Interface edits in a minibinder against a DUF4440 domain-containing protein

The starting design, an 83-residue helical minibinder, lay with its third helix across loops and strands of the target, a DUF4440 domain-containing protein from Actinomycetes. All structures and binding outcomes were computed, and none was measured.

Target sequence: MTDIEEARQLLDHATELWIRHEMREWGRLFTEDCDFITHRGVWWRSRADNVLGHEDVPETVLAQKKNYTQTVLDIRLIAPDVVLAHTEWSWPDHVLPGAAAGEDRRGLVTMVLVRRGGRWLIRAAHNTRLNGLDDFASTG

Starting binder sequence: QRSEEFKEKYREQIDQMLDLLDALAGSPPADDVDKEDIDRAYRIKEELLERLDGERAFYSLVDEMLDVLEELIRKVQRKRKKR

Here is the predicted structure of the unmutated complex.
């Protein structure tokens, strides 16, 4: 299996774990010293912080995770043992607690993956939400 | 410790949006359509503060709720600029 194929499998596995809400196992796909920046600019500066920031969600959110998708848009080896990836996530008809109706949410993630000890791991992830309808003025 | 630091960061973002929301609510309304959007924005703000004060902060959900609050505020601002 090529480096790119292994890195893609890592990202697919991370999405599966996230959807099933297996957050401790999801966290093990990151390096211990990882950086995760949320679409609101909150910066989790370690695996432990990243898990803490993502693991506790209301039951209504858990029930909606099955509708989430994340697709790799671009993935490239940029140095020995270093992969740069860009993904798009989509969460259609997502209903927040207290909301009257759902909305479609989308975003882009830039990720740096590294090979450490023969394993590909996520070293950094930077999530951006595509701003509501204004960013896609055609929906306006 | 780290949990309190993260809660304080979110409080700053919420406070900034609350200031904006209060300014919009205190201005002469352009028409009746702003009232529903402003009322919804206040309900979301109350929910955000309640979650941040609780034992379980639900950080990723707070991010999403802040997105909705910001969208509502921007919607009202755009409507008022068109008048």
């Amino acid at each position: 299996m090529t480096d790119i194929e292994e890195a893609r499998q890592l990202l697919d596995h991370a999405t599966e774990l996230w959807i099933r809400h297996e957050m401790r196992e999801w966290g093990r796909l990151f390096t211990e010293d990882c950086d995760f920046i949320t679409h609101r600019g909150v910066w989790w500066r370690s695996r432990a912080d990243n898990v803490l920031g993502h693991e506790d969600v209301p039951e209504t959110v858990l029930a909606q995770k099955k509708n989430y998708t994340q697709t790799v848009l671009d993935i490239r080896l940029i140095a020995p043992d270093v992969v740069l990836a860009h993904t798009e996530w989509s969460w259609p008809d997502h209903v927040l607690p207290g909301a009257a109706a759902g909305e479609d949410r989308r975003g882009l993630v830039t990720m740096v993956l590294v090979r450490r000890g023969g394993r590909w791991l996520i070293r950094a992830a930077h999530n951006t939400r595509l701003n509501g309808l204004d960013d896609f003025a055609s929906t306006g | 410790q780290r949990s309190e630091e993260f809660k304080e960061k979110y409080r700053e973002q919420i406070d900034q949006m609350l200031d904006l929301l209060d300014a919009l609510a205190g201005s002469p309304p352009a028409d009746d359509v702003d009232k529903e959007d402003i009322d919804r924005a206040y309900r979301i703000k109350e929910e955000l503060l309640e979650r941040l004060d609780g034992e379980r902060a639900f950080y990723s959900l707070v991010d999403e709720m802040l997105d909705v609050l910001e969208e509502l505020i921007r919607k009202v601002q755009r409507k008022r600029k068109k008048r």

Binder residues Phe6, Phe58 and Tyr59 covered a largely nonpolar stretch of the target that included Trp44, Gly53 and Pro58. Further along the third helix, acidic side chains faced the target's Arg40, Arg105 and Arg129. Each candidate was made from the template, the best design up to that point. Residues below are the binder's unless assigned to the target.

The first candidate combined Phe58 to Lys with Asp63 to Tyr, and its computed affinity fell below the template's. No reliable pose emerged. Loop residue Phe58 had rested on target Asp56, Val57 and Pro58, while Asp63 in the third helix had hydrogen-bonded to target Thr38. Losing the ring or crowding that polar site could each have been responsible.

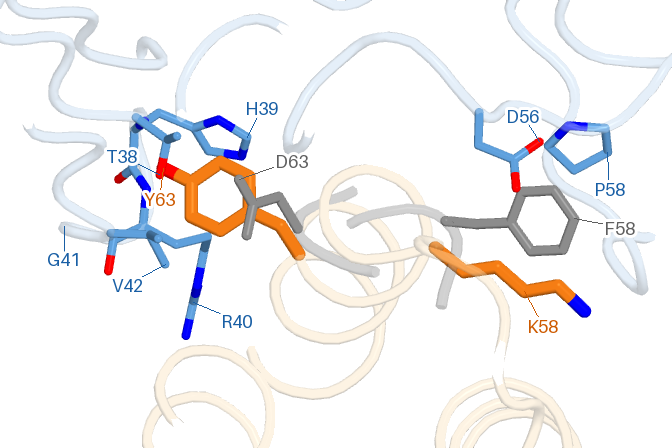
Phe58 to Lys and Asp63 to Tyr laid onto the template's pose near target Thr38, Arg40 and Pro58, with old side chains gray, new ones orange and target residues blue. Here and below, any dashes link polar atoms that lie close in one sampled model; only those that persist from model to model count as bonds in the text.

The binder bearing Asp67 to Gln and Val68 to Ile, both in the third helix, was predicted to engage less tightly than the template. Asp67 had formed salt bridges with target Arg40, Arg105 and Arg129, and Val68 had touched target Leu96. Disturbing that arginine cluster was a plausible cause, but the candidate could not be placed with confidence.

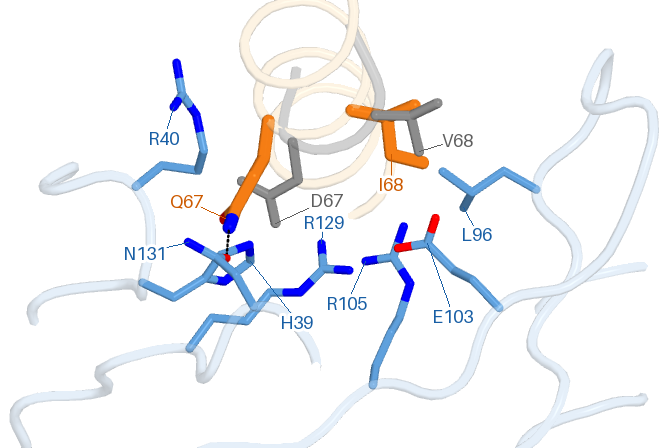
Asp67 to Gln and Val68 to Ile beside target Arg40, Leu96, Arg105 and Arg129.

With Glu71 to His and Arg74 to Asn, the modelled hold stayed about the same. Glu71 had paired with target Arg129 but sat near target Glu103, which histidine only grazed, so lost attraction and relieved repulsion may have cancelled. Neither residue at position 74 made lasting contact.

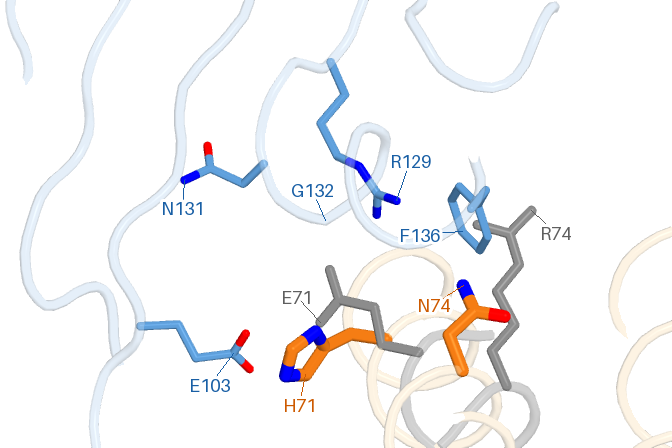
Glu71 to His and Arg74 to Asn near target Glu103 and Arg129.

For Arg40 to Glu with Phe58 to Tyr, affinity improved in silico. In the second helix, Arg40 had merely brushed target Ala99, whereas glutamate packed against target Ala99 and Ala100 and hydrogen-bonded to the latter's backbone. Ile44 and Glu47 also reached this loop, while Tyr58 kept the phenylalanine's partners. The added loop contact may have helped, although neither edit was isolated. Both passed into the new template.

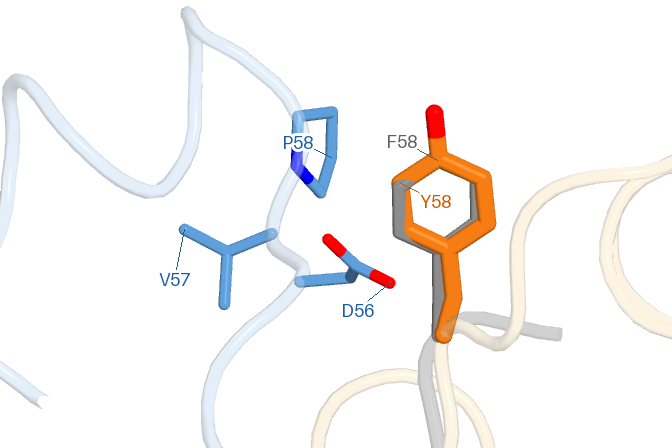
Phe58 to Tyr against target Asp56, Val57 and Pro58.

A candidate carrying Glu64 to Gln, Val68 to Tyr and Glu71 to Arg was expected to bind about as tightly as the template. Gln64 gave up a salt bridge to target Arg105. In possible compensation, Tyr68 reached target Leu96, Ala99 and Glu103 more fully than valine, and Arg71 paired with target Glu103 and Asp135. The template was retained.

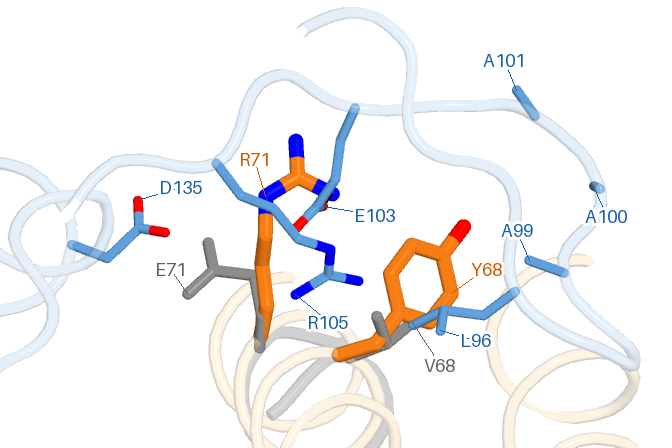
Val68 to Tyr and Glu71 to Arg near target Leu96, Glu103 and Asp135.

When Asp67 to His accompanied Glu70 to Gln, the predicted hold loosened sharply, leaving no dependable pose. Both acids had formed salt bridges with target Arg40, and Asp67 also with target Arg105 and Arg129. Removing them together probably left this basic patch poorly matched.

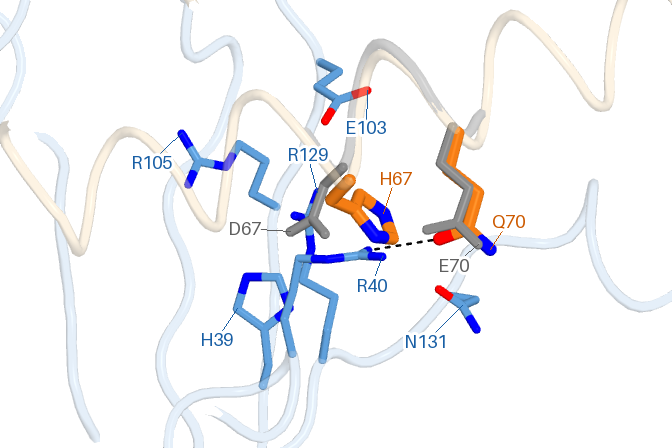
Asp67 to His and Glu70 to Gln facing target Arg40, Arg105 and Arg129.

Combining Ala57 to His, Ser60 to Lys and Asp67 to Trp lowered computed affinity greatly, and the pose became uncertain. Ala57 had skimmed target Leu52 and Asp56, and Ser60 had lain against target His54 with a backbone hydrogen bond to target Gly53. Every edit added bulk, so crowding there or among the target's arginines was conceivable.

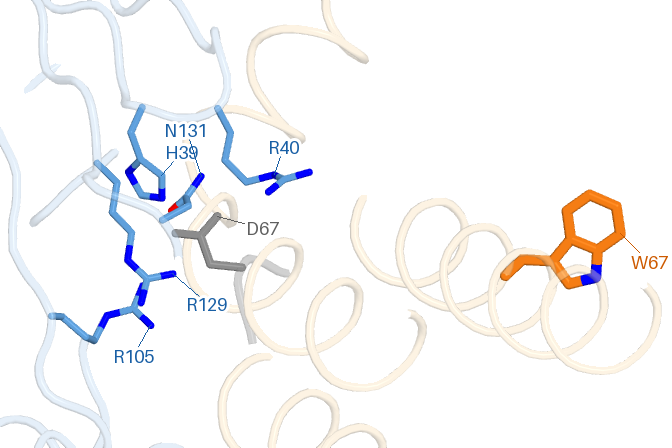
Asp67 to Trp laid onto the template's pose among target His39, Arg40, Arg105 and Arg129.

With Phe6 to His, Met65 to Arg and Glu70 to Leu, the binder was modelled as engaging far less tightly, without a settled pose. Phe6 in the first helix had packed on target Trp44, Met65 on target Leu96 and Pro97, and Glu70 had paired with target Arg40. The edits made two nonpolar contacts polar and removed a charge, any of which might have mattered.

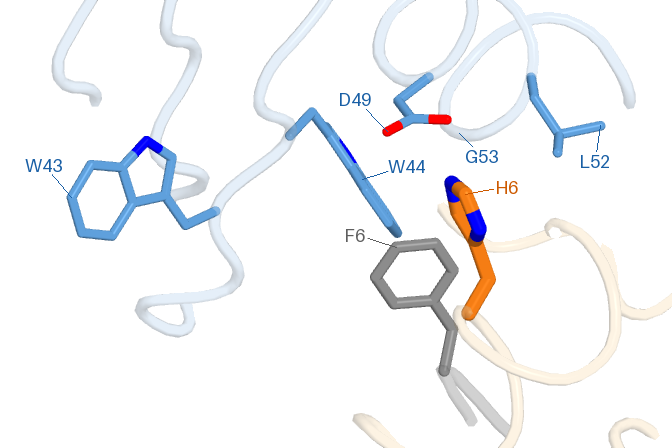
Phe6 to His near target Trp44, Asp49 and Leu52.

Given Tyr10 to Trp and Asp67 to Ser, the hold was predicted to remain much as it was. Trp10 lost the tyrosine's contact with target Val42, which Phe6 took up. Ser67 surrendered the salt bridges but hydrogen-bonded to target His39 and Arg40, while Glu64 paired with target Arg129. A small polar residue thus seemed tolerable at position 67, perhaps because a neighbouring acid compensated. Neither edit was kept.

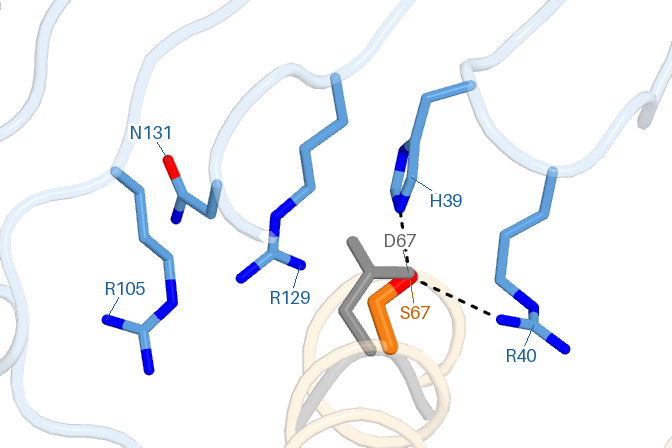
Asp67 to Ser beside target His39, Arg40 and Arg129.

In silico, Tyr58 to His, Glu64 to Tyr and Leu66 to Tyr together reduced affinity steeply. Tyr58 had covered target Val57 and Pro58, Glu64 had paired with target Arg105, and Leu66 had leaned on target Arg40. Two new rings in the third helix may have been too bulky, but no trustworthy pose was available to confirm this.

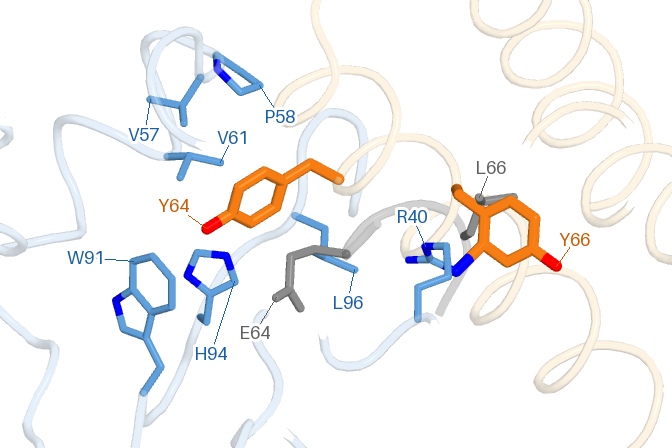
Glu64 to Tyr and Leu66 to Tyr near target Arg40, His94 and Leu96.

The binder with Val68 to Phe, Glu70 to Gln and Glu71 to Leu was predicted to bind less tightly than the template. Phe68 added packing on target Leu96, Ala99 and Glu103, but Glu64 lost its own against target Leu96, and Leu71 made only glancing contacts. Gln70 reduced the salt bridge with target Arg40 to a hydrogen bond, a possible cost. That a pose survived with Gln70 suggested His67 had contributed to the earlier loss of one.

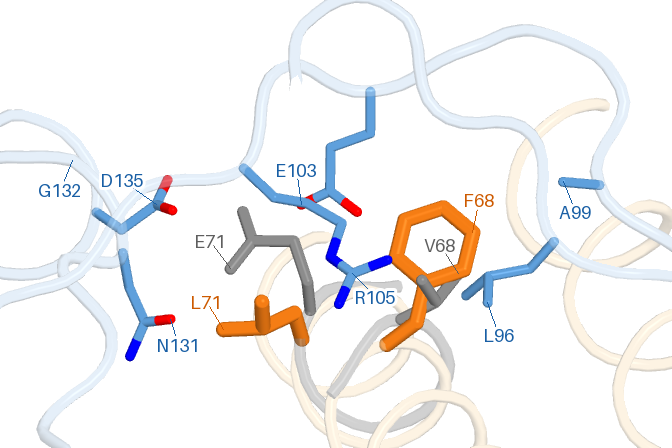
Val68 to Phe and Glu71 to Leu near target Leu96, Ala99 and Glu103.

With Glu47 to Asp, Arg51 to Tyr and Tyr59 to Phe, the computed hold tightened greatly. In the second helix, Asp47 withdrew from target Pro97, while Tyr51 replaced arginine against it, and aromatic rings stack well on proline. Phe59 still met target Trp44, Leu52 and Gly53, without a hydroxyl that may have been costly to bury. Glu64 gained a hydrogen bond involving backbone with target Arg105, while Glu40 lost its loop contacts. The three edits, whose shares could not be separated, entered the template together.

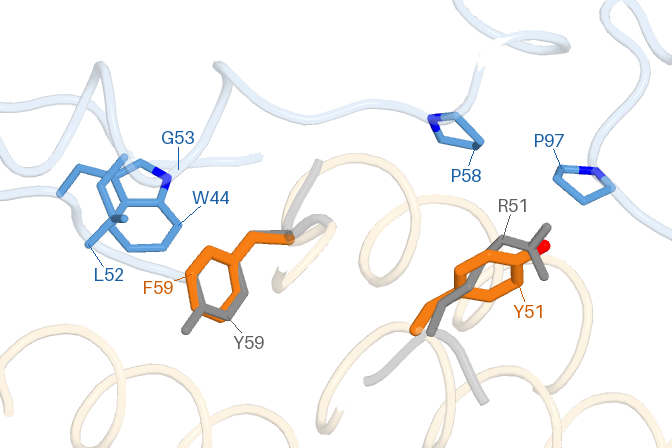
Arg51 to Tyr and Tyr59 to Phe with target Trp44, Leu52, Gly53 and Pro97.

Predicted affinity for the combination of Arg2 to Ala, Met65 to Ser and Glu71 to Arg declined from the new template's. Ala2 forfeited a salt bridge to target Asp49, and Ser65 only brushed target Leu96. Arg71 paired with target Glu103, apparently too little to offset the losses, which included Tyr51's packing on target Pro97 and hydrogen bonds to target Thr38 and His94.

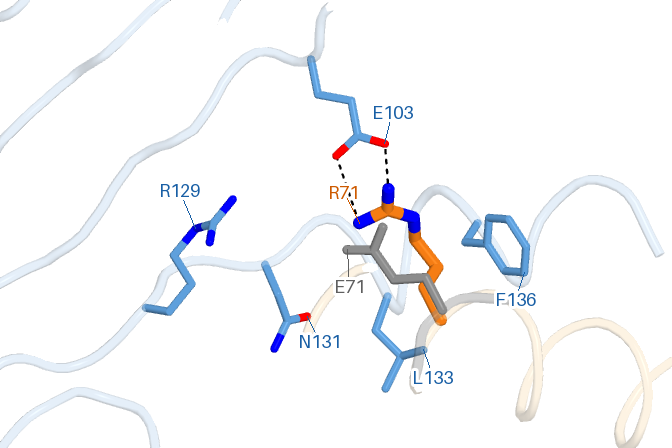
Glu71 to Arg near target Glu103 and Arg129.

A candidate bearing Phe59 to Leu, Glu64 to Asp and Glu71 to Arg was expected to engage much less tightly. Leu59 kept target Gly53 but left target Trp44 and Leu52. The shorter Asp64 lost the hydrogen bond to target His94 and paired with target Arg129. Arg71 found target Glu103 and Asp135 but approached target Arg105, whose salt bridge with Asp67 disappeared.

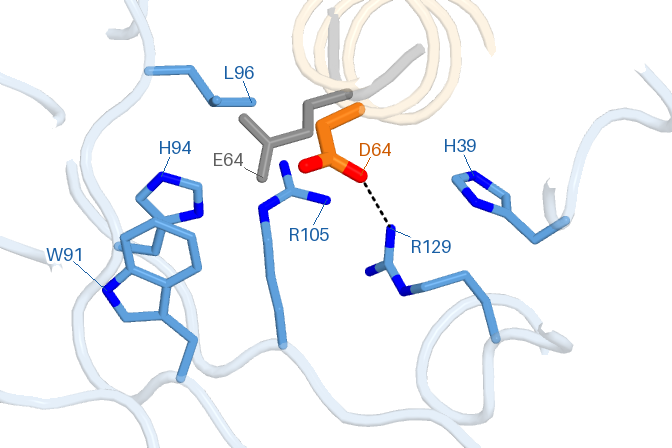
Glu64 to Asp among target His94, Leu96, Arg105 and Arg129.

With only Phe59 to Leu and Glu71 to Arg, the modelled hold again loosened markedly, so Asp64 was not needed for a large loss. Leu59 this time retained the phenylalanine's partners, so lost contact at that site did not explain the result. Arg71 paired with target Glu103 but lay near target Arg105 and Arg129, where repulsion was likely.

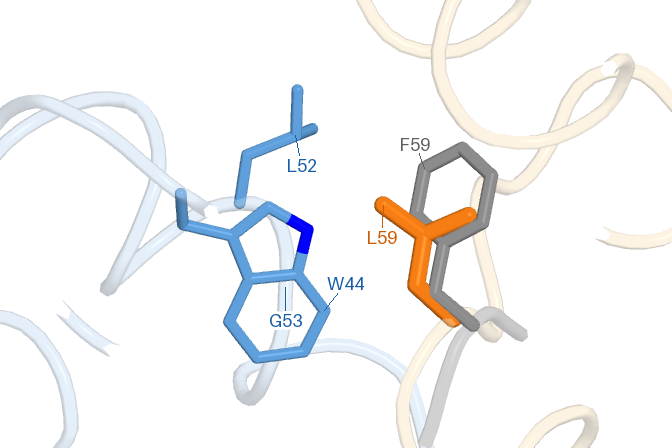
Phe59 to Leu against target Trp44, Leu52 and Gly53.

For Glu64 to Asp with Glu71 to Arg, computed affinity declined, though less than in either Leu59 candidate. Asp64 paired with target Arg105 but again missed target His94, and Arg71 sat between the attraction of target Glu103 and the repulsion of target Arg129. The comparison implicated Leu59 in the larger losses, perhaps because a flat ring fitted that surface better. Arg71 was never tested alone.

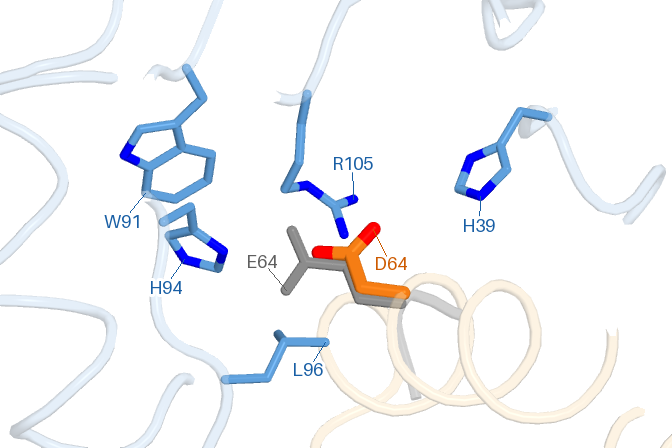
Glu64 to Asp near target His94, Leu96 and Arg105.

The best design overall carried Arg40 to Glu, Glu47 to Asp, Arg51 to Tyr, Phe58 to Tyr and Tyr59 to Phe. It had a confidently modelled interface and was predicted to bind far better than the start.

Final binder sequence: QRSEEFKEKYREQIDQMLDLLDALAGSPPADDVDKEDIDEAYRIKEDLLEYLDGERAYFSLVDEMLDVLEELIRKVQRKRKKR

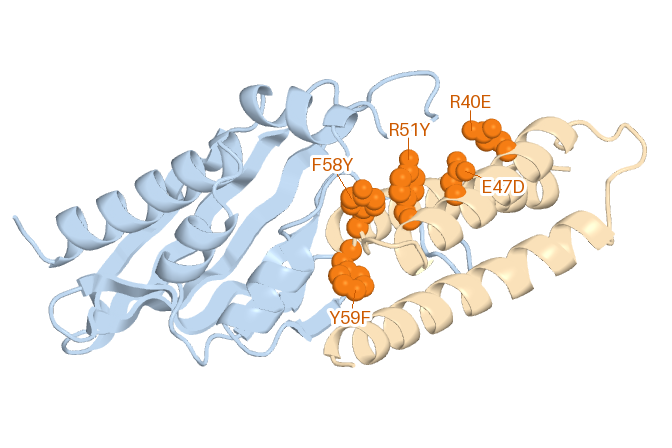
The final complex, with the target pale blue, the binder pale orange and side chains that differ from the start as orange spheres.

The predictions favored aromatic cover of the target's nonpolar surfaces: Phe6 and Phe59 on target Trp44 and Leu52, Tyr58 on target Pro58, and Tyr51 on target Pro97. They also favored an acidic face on the third helix, with Asp63 at target Thr38, Glu64 long enough to reach target His94, and Asp67 and Glu70 meeting the target's arginines. Arg2 supplied a salt bridge to target Asp49. Position 67 tolerated serine in one combination, but every candidate with a larger residue there lost its pose. The clearest edit to avoid was leucine at position 59, while candidates with rings at 63, 64 or 66 also fared poorly. Extra packing at 68 and new salt bridges at 71 brought no predicted gain in the combinations tried.